Nanobody substitutions against a DUF3572 family protein

The surface this nanobody covers is made of several helical stretches and the loop at the end of the target's chain. The target is a DUF3572 family protein from Rhodospirillales. Structures and outcomes alike are computed rather than measured, with each effect drawn from comparing predicted interfaces.

Target sequence: MPPKIPKLGREGAETLALHAVSVIVADDELLTQFMSFTGSGADELRTRITDPDFLGAVLDFVLESDITVEKVAQAAGVALETILIARSQLPGMQVDWTP

Starting nanobody: AVQLQASGGGFVQPGGSLRLSCAASGFMFTLRVLGWFRQAPGKEREFVSAIRVIDGTTYYADSVKGRFTISRDNSKNTVYLQMNSLRAEDTATYYCARLYRRGFRVTWRPSDDNVWGQGTQVTVSS

Here is the predicted structure of the unmutated complex.
């Protein structure tokens, strides 16, 4: 099954992250895990859904679990790798190799 | 079940070479960052090298740059560490790991919840 090469820019990556939010909020276990992962509460979800840094964190959470990656990719109709590429298009992805 | 099986350690004289292998299973290999860490007796575990599997981007600790080369073979779900010009200071147990993301950044610290393989011993002695 070949991965689709993404046509994503910043806006496409944000749209995919919003699909991921929809998957997370529909699943109580994922929502609980997401809030723990980010330190965010329910009010922060409502106010930060338009914040690109927050949307990047959503994709970081998704990428931590292959099961979650599969759910989001299926819901959005994209290849699994598209999720990783979308993360790279959003801010806050600073690679800091601090040993 | 996630498995990282490290192999290829051994005894070698200073200036020698060894190649470590890490066979990975139980997770989506291409989506991850894999790396090598080492721990000498009485010291904390330290970063050696990492590779972002999807595009092959590599990272090295300053102490090993120019001597060690990390690579991957996606068809075998395997990461390699070619260690050349070995020194006594390279003596350690070497661990393969899948690096964990935390929060808004891709970072690594000794306390992070990385997934670890079993260690393989590298001993550099005359």
């Amino acid at each position: 099954m070949p991965p689709k090469i993404p046509k994503l820019g910043r806006e496409g990556a944000e749209t995919l992250a919003l699909h991921a939010v929809s998957v997370i909020v529909a699943d109580d276990e994922l929502l609980t895990q997401f809030m723990s992962f980010t330190g965010s509460g329910a009010d922060e979800l409502r106010t930060r859904i338009t914040d690109p840094d927050f949307l990047g964190a959503v994709l970081d959470f998704v990428l931590e679990s292959d099961i979650t990656v599969e759910k989001v990719a299926q819901a959005a109709g994209v290849a699994l790798e598209t999720i990783l590429i979308a993360r790279s298009q959003l801010p806050g992805m600073q690679v800091d190799w601090t040993p | 079940a996630v498995q990282l099986q490290a192999s290829g350690g051994g005894f070698v004289q200073p200036g020698g070479s060894l190649r470590l292998s890490c066979a990975a299973s139980g997770f989506m290999f291409t989506l991850r960052v894999l790396g090598w860490f080492r721990q000498a007796p009485g010291k904390e575990r330290e970063f050696v090298s990492a590779i972002r599997v999807i595009d092959g981007t590599t990272y090295y600790a300053d102490s090993v740059k120019g001597r060690f080369t990390i690579s991957r073979d996606n068809s075998k779900n395997t990461v390699y560490l070619q260690m050349n010009s070995l020194r006594a200071e390279d003596t350690a147990t070497y661990y393969c790991a899948r690096l964990y993301r935390r929060g808004f950044r891709v970072t690594w610290r000794p306390s992070d919840d990385n997934v670890w393989g079993q260690g393989t011993q590298v001993t550099v002695s005359s």

Residues are numbered sequentially along each chain, not by an antibody scheme. All substitutions are in the binder, and each mutant is built on and compared with the current lead, the best design so far.

Q: Would you expect Tyr100Arg, in CDR3, to loosen this binder's hold on the target?

A: No, the predicted hold is about the same. Neither version settles into a reliable pose, so contacts cannot explain the result. The starting design remains the current lead.

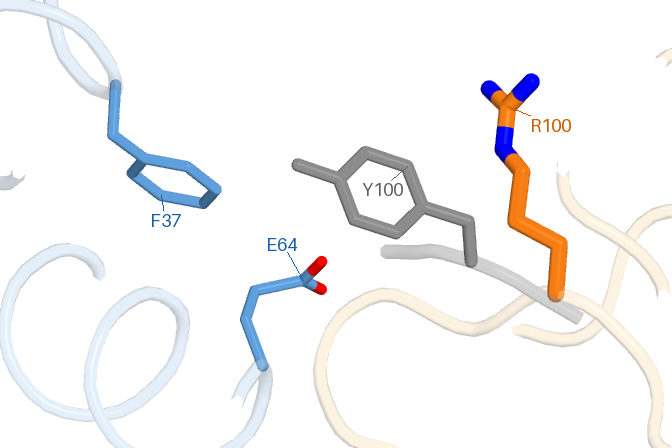
Tyr100Arg, with the old side chain in gray, the new one in orange and target Phe37 and Glu64 in blue. Dashes in these pictures mark polar contacts in a single prediction; the description keeps to bonds found in a majority of the models.

Q: Does binding rise after Trp108Asp, in CDR3?

A: Yes, predicted binding rises, and Asp108 is carried forward. The binder now adopts a credible pose, although the aspartate has no consistent partner in it. Removing a bulky ring may help the loop settle, but no direct contact accounts for the gain.

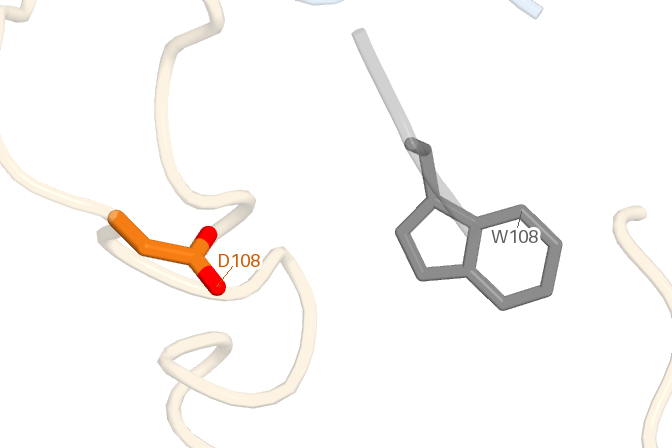
Trp108Asp, with the old binder laid onto the new pose and no target residue near enough to draw.

Q: Will Met28Pro/Leu99Met, in CDR1 and CDR3, let the binder engage the target more strongly?

A: Yes, more strongly in the prediction, and both substitutions are kept. Met28 lies against target Asp66, Val69 and Leu80, with a backbone hydrogen bond to Asp66. Proline, which has no backbone NH, retains only the packing on Asp66. Met99 merely grazes target Trp97, where leucine packed.

Elsewhere, binder Thr30 and Leu31 meet target Glu81 and Leu80 respectively, and binder Arg98 forms a salt bridge with Asp66, while binder Tyr100 leaves target Glu64. These gains may outweigh the losses, but neither substitution can be credited alone.

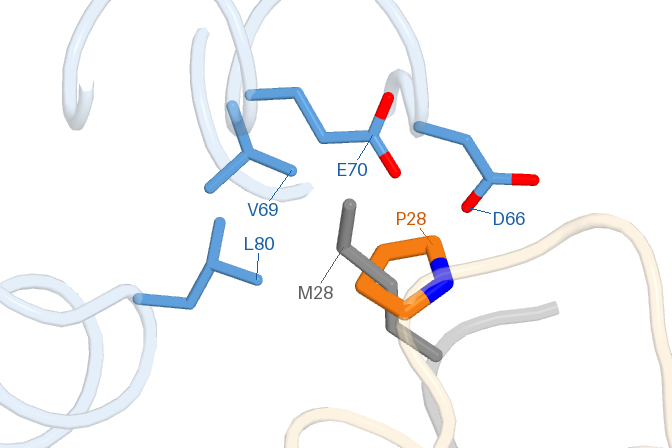
Met28Pro beside target Asp66, Val69, Glu70 and Leu80.

Q: Would you expect Arg101Gln, in CDR3, to loosen the hold?

A: No, it tightens the modelled hold, and Gln101 joins the current lead. Arginine only brushes target Leu63 and Glu64, and glutamine only Glu64. The benefit seems indirect, as binder Arg102 comes to rest on target Asp60 and binder Phe104 on target Ser88.

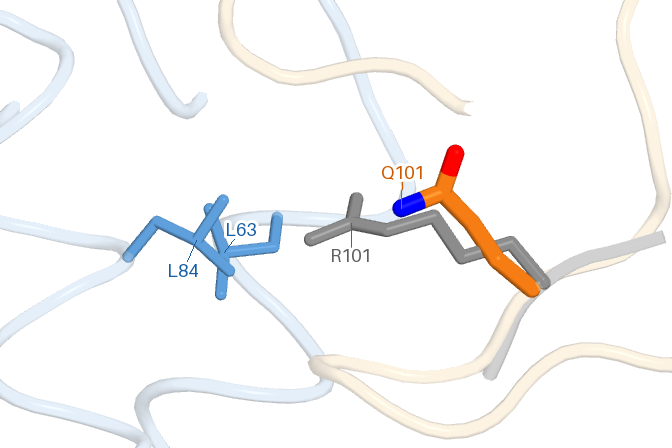
Arg101Gln with target Leu63 and Leu84.

Q: Does binding rise after Ile54Asn, in CDR2?

A: No, computed binding falls, so Ile54 stays. Isoleucine sits against target Glu81 and Leu84, whereas asparagine reaches only Leu84. Binder Arg102 also trades target Asp60 for a hydrogen bond to the Phe37 backbone, and binder Phe104 moves from target Ser88 to Arg87. A polar amide probably suits this largely nonpolar patch less well.

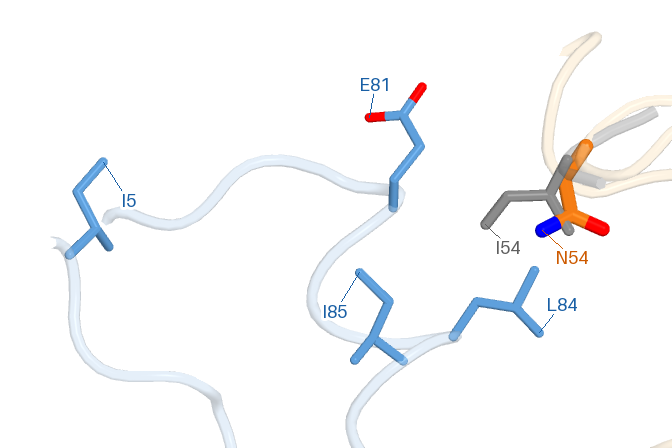
Ile54Asn among target Ile5, Glu81, Leu84 and Ile85.

Q: Will Pro28Leu/Ile54Leu, in CDR1 and CDR2, let the binder engage more strongly?

A: Yes, stronger engagement is predicted, and both leucines are carried forward. Leu28 recovers what methionine had: the backbone hydrogen bond to target Asp66 and packing against Val69 and Leu80. Leu54 keeps target Glu81 and Leu84 and adds Ile5. Meanwhile, binder Leu31 shifts from target Leu80 to Glu81, and binder Arg98 loses its salt bridge. Better hydrophobic coverage is a plausible cause, though each leucine's share is unknown.

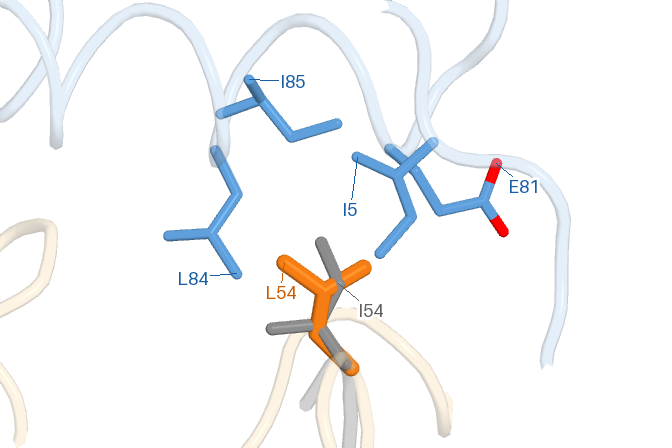
Ile54Leu among target Ile5, Glu81, Leu84 and Ile85.

Q: Would you expect Arg32Tyr/Asp108Leu, in CDR1 and CDR3, to loosen the hold?

A: Yes, the predicted hold loosens greatly, and neither is kept. Arg32 forms a salt bridge with target Asp66 and a hydrogen bond to the backbone of target Leu63. Tyrosine touches and hydrogen-bonds to Asp66 but brings no charge. Asp108, which in the current lead rests on target Trp97 and Pro99, gives way to a leucine on Trp97 and Thr98.

The pose shifts as well, and binder Arg102 leaves target Phe37 and Glu64 for Leu63 and Asp66. This mutant alone cannot show which substitution is responsible.

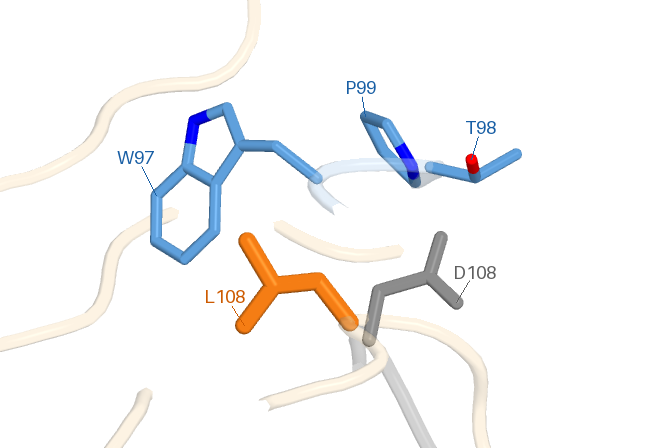
Asp108Leu beside target Trp97, Thr98 and Pro99.

Q: Does binding rise after Leu28Gly/Asp108Glu, in CDR1 and CDR3?

A: No, modelled binding falls sharply, and the current lead stands. Glycine has no side chain and loses the steady contacts with target Asp66, Val69 and Leu80. Glu108 keeps target Trp97 and Pro99 and adds a backbone hydrogen bond with Thr98. The contacts point toward position 28, although the two changes are not tested separately.

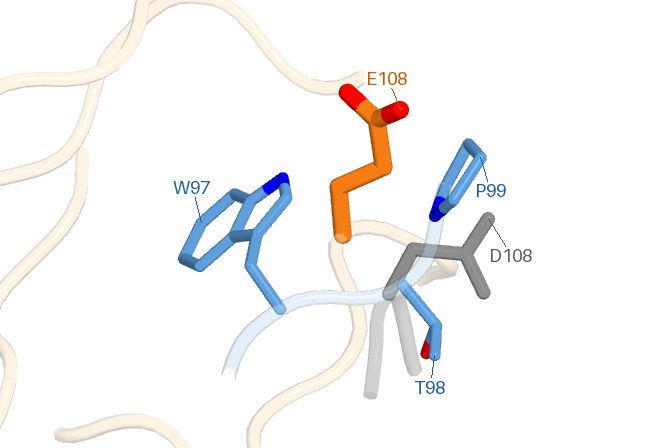
Asp108Glu beside target Trp97, Thr98 and Pro99.

Q: Will Leu54Phe/Arg102Thr, in CDR2 and CDR3, let the binder engage more strongly?

A: No, less strongly in the prediction, so both are dropped. Phe54 keeps target Glu81 and Leu84 but exchanges Ile5 for Ile85. Arg102 lies along target Phe37 and forms a salt bridge with Glu64, while the short, neutral threonine meets only target Asp60. The lost charge pair, the larger ring or both could be the cause.

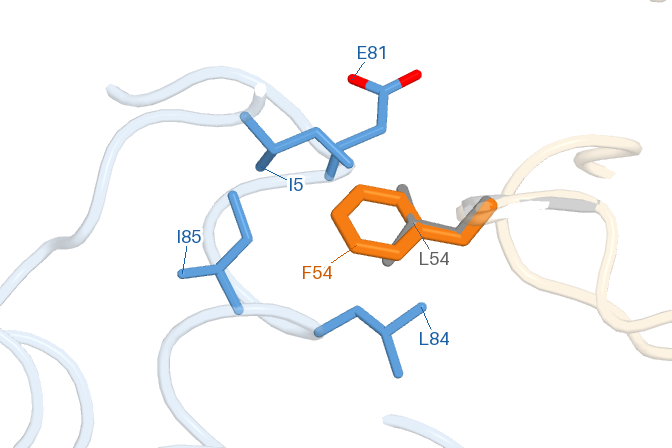
Leu54Phe among target Ile5, Glu81, Leu84 and Ile85.

Q: Would you expect Arg102Asn/Gly103Glu, both in CDR3, to loosen the hold?

A: Yes, the computed hold is far looser, and the current lead is unchanged. Asn102 finds no lasting partner, so the salt bridge to target Glu64 disappears. Position 103 only skims the target in either form, but glutamate adds bulk and negative charge near target Asp60, which may be unfavorable. The binder shifts, losing contacts with target Val69, Glu81 and Ser88.

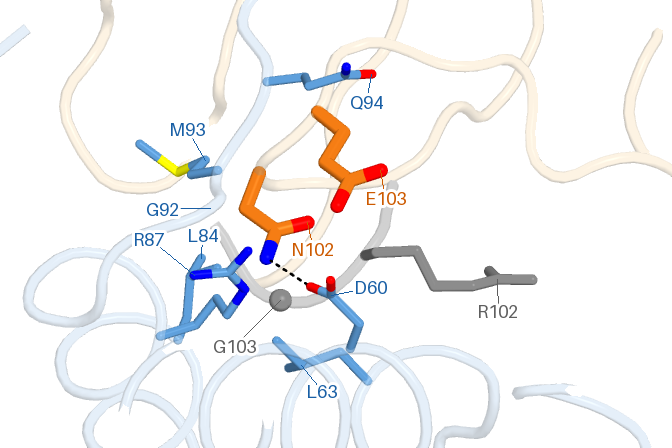
Arg102Asn/Gly103Glu, with the old binder laid onto the new pose, near target residues including Asp60, Leu63, Arg87 and Gln94.

Q: Does binding rise after Arg32Lys/Leu54Asp, in CDR1 and CDR2?

A: No, predicted binding falls steeply, and neither is retained. The mutant cannot be placed reliably, so there are no new contacts to read. Lysine keeps the charge but may not span target Leu63 and Asp66 as arginine does. Aspartate would put an acid beside target Glu81 and the nonpolar Ile5 and Leu84.

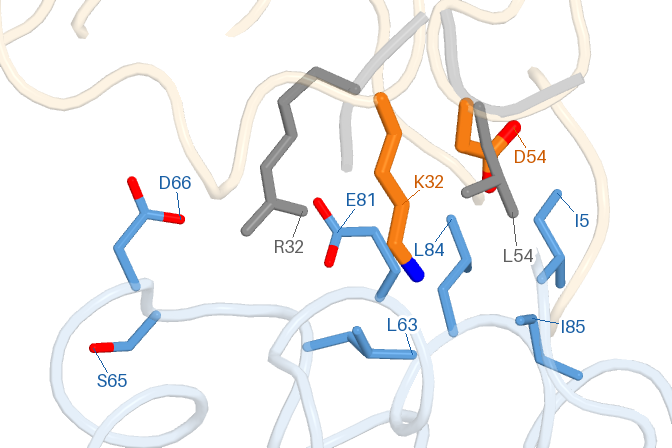
Arg32Lys/Leu54Asp laid onto the earlier design's pose, near target residues including Leu63, Asp66, Glu81 and Leu84.

Q: Will Leu28Asp/Arg105Glu, in CDR1 and CDR3, let the binder engage more strongly?

A: No, far weaker engagement is predicted, and the mutant is set aside. Asp28 preserves the backbone hydrogen bond but loses target Val69 and sits close to the like charges of target Asp66 and Glu70. Glu105 rests on target Gln94 and lacks arginine's hydrogen bond to target Thr98. Binder Thr30 also lets go of target Glu81. Repulsion from this acidic surface likely contributes.

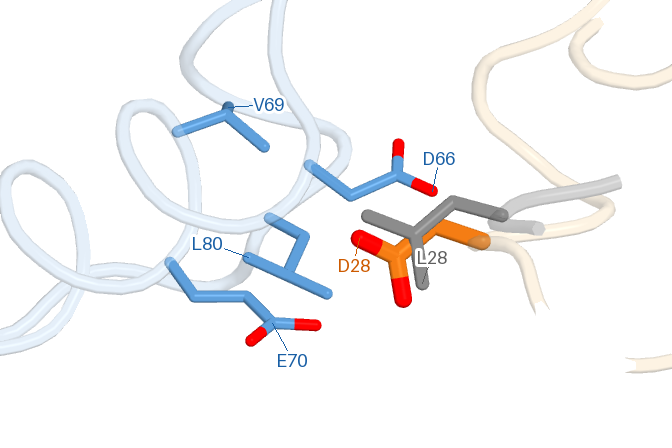
Leu28Asp beside target Asp66, Val69, Glu70 and Leu80.

Q: Would you expect Phe27Tyr, in CDR1, to loosen the hold?

A: Yes, the modelled hold loosens greatly, so Phe27 stays. Phenylalanine hardly reaches target Asp66, while tyrosine packs against target Glu70 and hydrogen-bonds to it. However, binder Leu28 loses its backbone bond to Asp66, and both it and binder Leu31 come off target Val69. The added hydroxyl appears to win its bond by pulling CDR1 out of a better arrangement.

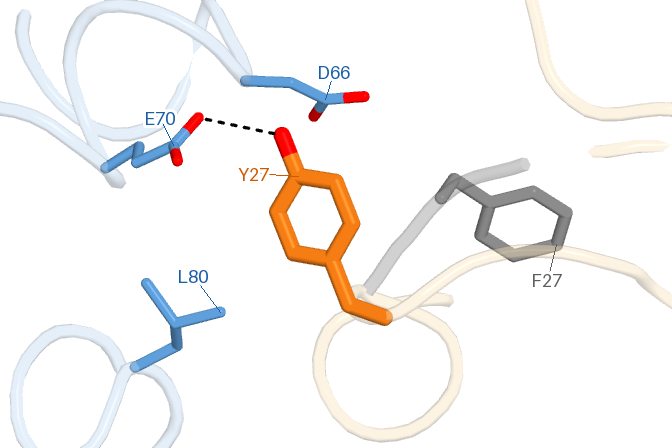
Phe27Tyr, with the old binder laid onto the new pose, beside target Asp66, Glu70 and Leu80.

Q: Does binding rise after Thr30Ser/Phe104Tyr, in CDR1 and CDR3?

A: No, computed binding stays about flat, and the current lead is retained. Serine, like threonine, has a hydroxyl and keeps the hydrogen bond to target Glu81. Tyr104 covers target Leu84, Ser88, Met93 and Asp96 just as phenylalanine does. Both substitutions seem to preserve the chemistry that matters.

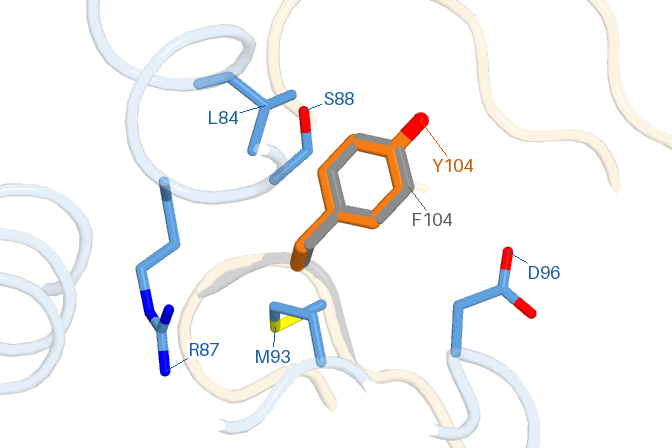
Phe104Tyr among target Leu84, Arg87, Ser88, Met93 and Asp96.

Q: Will Leu31Tyr/Tyr59Asn, in CDR1 and CDR2, let the binder engage more strongly?

A: No, far less strongly in the prediction, and neither is kept. Leu31 nestles among target Val69, Glu81 and Leu84, and Tyr59 lies against target Trp97. The mutant has no trustworthy pose. A ring at 31 may crowd the helices, and asparagine at 59 may leave the tryptophan less covered, but the effects cannot be separated.

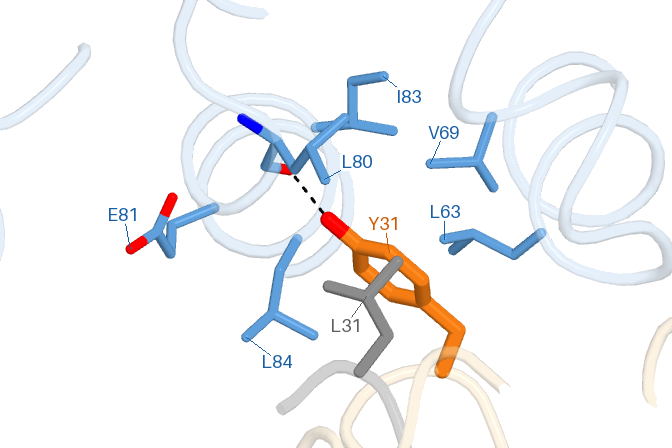
Leu31Tyr among target Leu63, Val69, Leu80, Glu81, Ile83 and Leu84.

Q: Would you expect Thr107Gln, in CDR3, to loosen the hold?

A: No, the predicted hold is essentially unchanged, and Thr107 stays. Threonine rests on target Thr98, while glutamine only brushes Trp97 and Thr98. New hydrogen bonds from binder Arg105 and Asp108 to the target backbone, at Gly92 and Thr98 respectively, may offset the lighter packing.

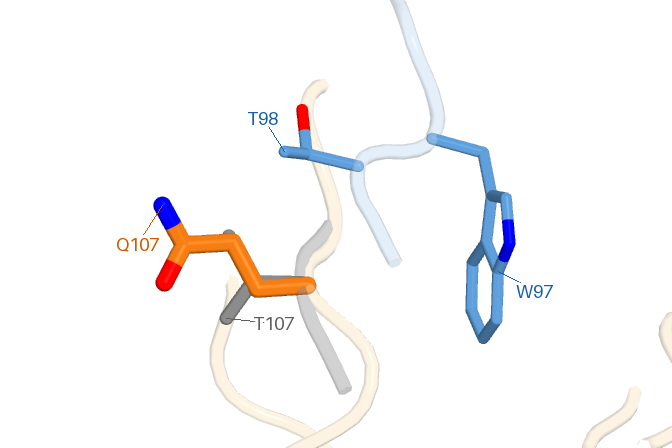
Thr107Gln beside target Trp97 and Thr98.

Q: Does binding rise after Arg32Tyr alone, in CDR1?

A: No, modelled binding falls sharply, so Arg32 stays. Tyrosine again touches and hydrogen-bonds to target Asp66, but the salt bridge and the bond to the target's Leu63 backbone are gone. Binder Arg105 gains a bond to target Gln94, while binder Phe104 loses target Asp96. This substitution is enough for a large loss without Asp108Leu, suggesting that a neutral hydrogen bond cannot replace arginine's charge and reach.

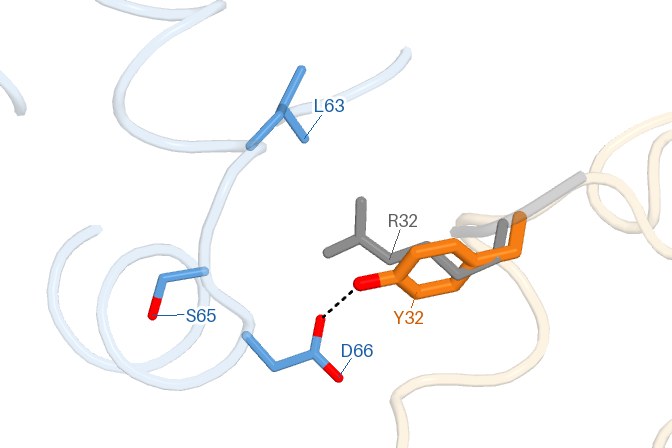
Arg32Tyr beside target Leu63, Ser65 and Asp66.

Q: Will Thr107Ser, in CDR3, let the binder engage more strongly?

A: No, about as strongly in the prediction, and the current lead stands. Without threonine's methyl group, packing on target Thr98 fades to a light touch on Trp97 and Thr98. Together with the glutamine result, this suggests that the side chain contributes little.

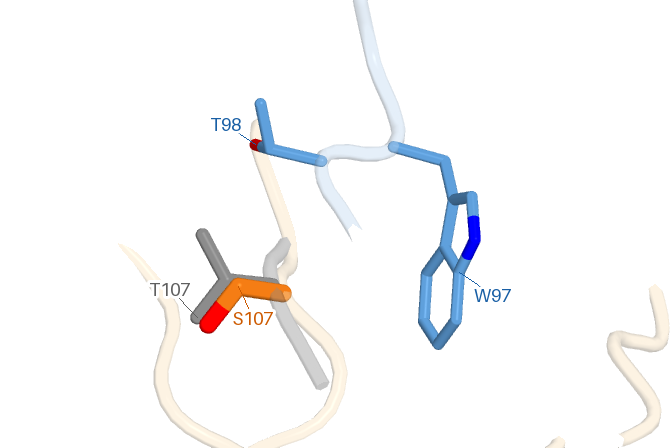
Thr107Ser beside target Trp97 and Thr98.

The best design overall is the one reached with Pro28Leu/Ile54Leu. Relative to the start it carries Met28Leu/Ile54Leu/Leu99Met/Arg101Gln/Trp108Asp. It is predicted to bind far better, and its interface is modelled with confidence.

Final nanobody: AVQLQASGGGFVQPGGSLRLSCAASGFLFTLRVLGWFRQAPGKEREFVSAIRVLDGTTYYADSVKGRFTISRDNSKNTVYLQMNSLRAEDTATYYCARMYQRGFRVTDRPSDDNVWGQGTQVTVSS

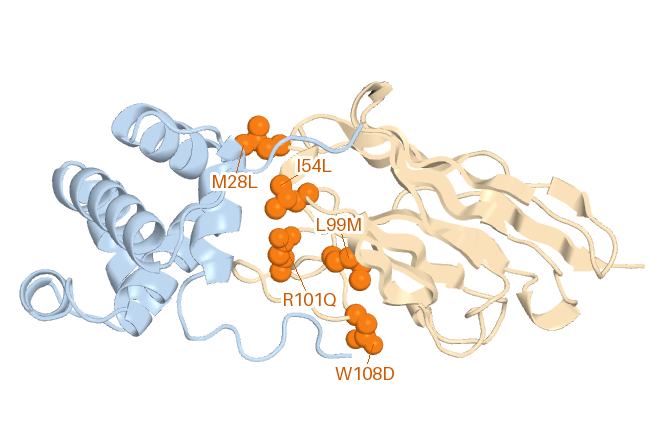
The whole final complex, with the target in pale blue, the binder in pale orange and side chains that differ from the start as orange spheres.

On the target's helices, the predictions favor aliphatic side chains flanked by arginines. Binder Leu28, Leu31 and Leu54 cover the patch formed by target Val69, Leu80, Leu84 and nearby Ile5, with the backbone of Leu28 bonded to target Asp66. Binder Arg32 and Arg102 pair with target Asp66 and Glu64, and the evidence is most direct for Arg32. A small hydroxyl side chain at binder position 30 suits target Glu81, and either phenylalanine or tyrosine serves at 104.

Along the target's terminal loop, binder Phe47, Ala50, Tyr59, Val106 and Asp108 surround Trp97. Binder Val106 pairs its backbone with target Asp96 and Thr98, and binder Arg52 forms a salt bridge with Asp96, though most of these positions are not varied alone. In CDR3, the predictions prefer aspartate to tryptophan at 108 and glutamine to arginine at 101, while 107 tolerates change.

The predictions disfavor tyrosine at binder positions 27 and 32, despite its hydrogen bonds, and asparagine at 54. On the weaker evidence of paired substitutions, they also argue against acids at 28, 54, 103 or 105, glycine at 28, a ring at 31, and giving up Tyr59 or Arg102.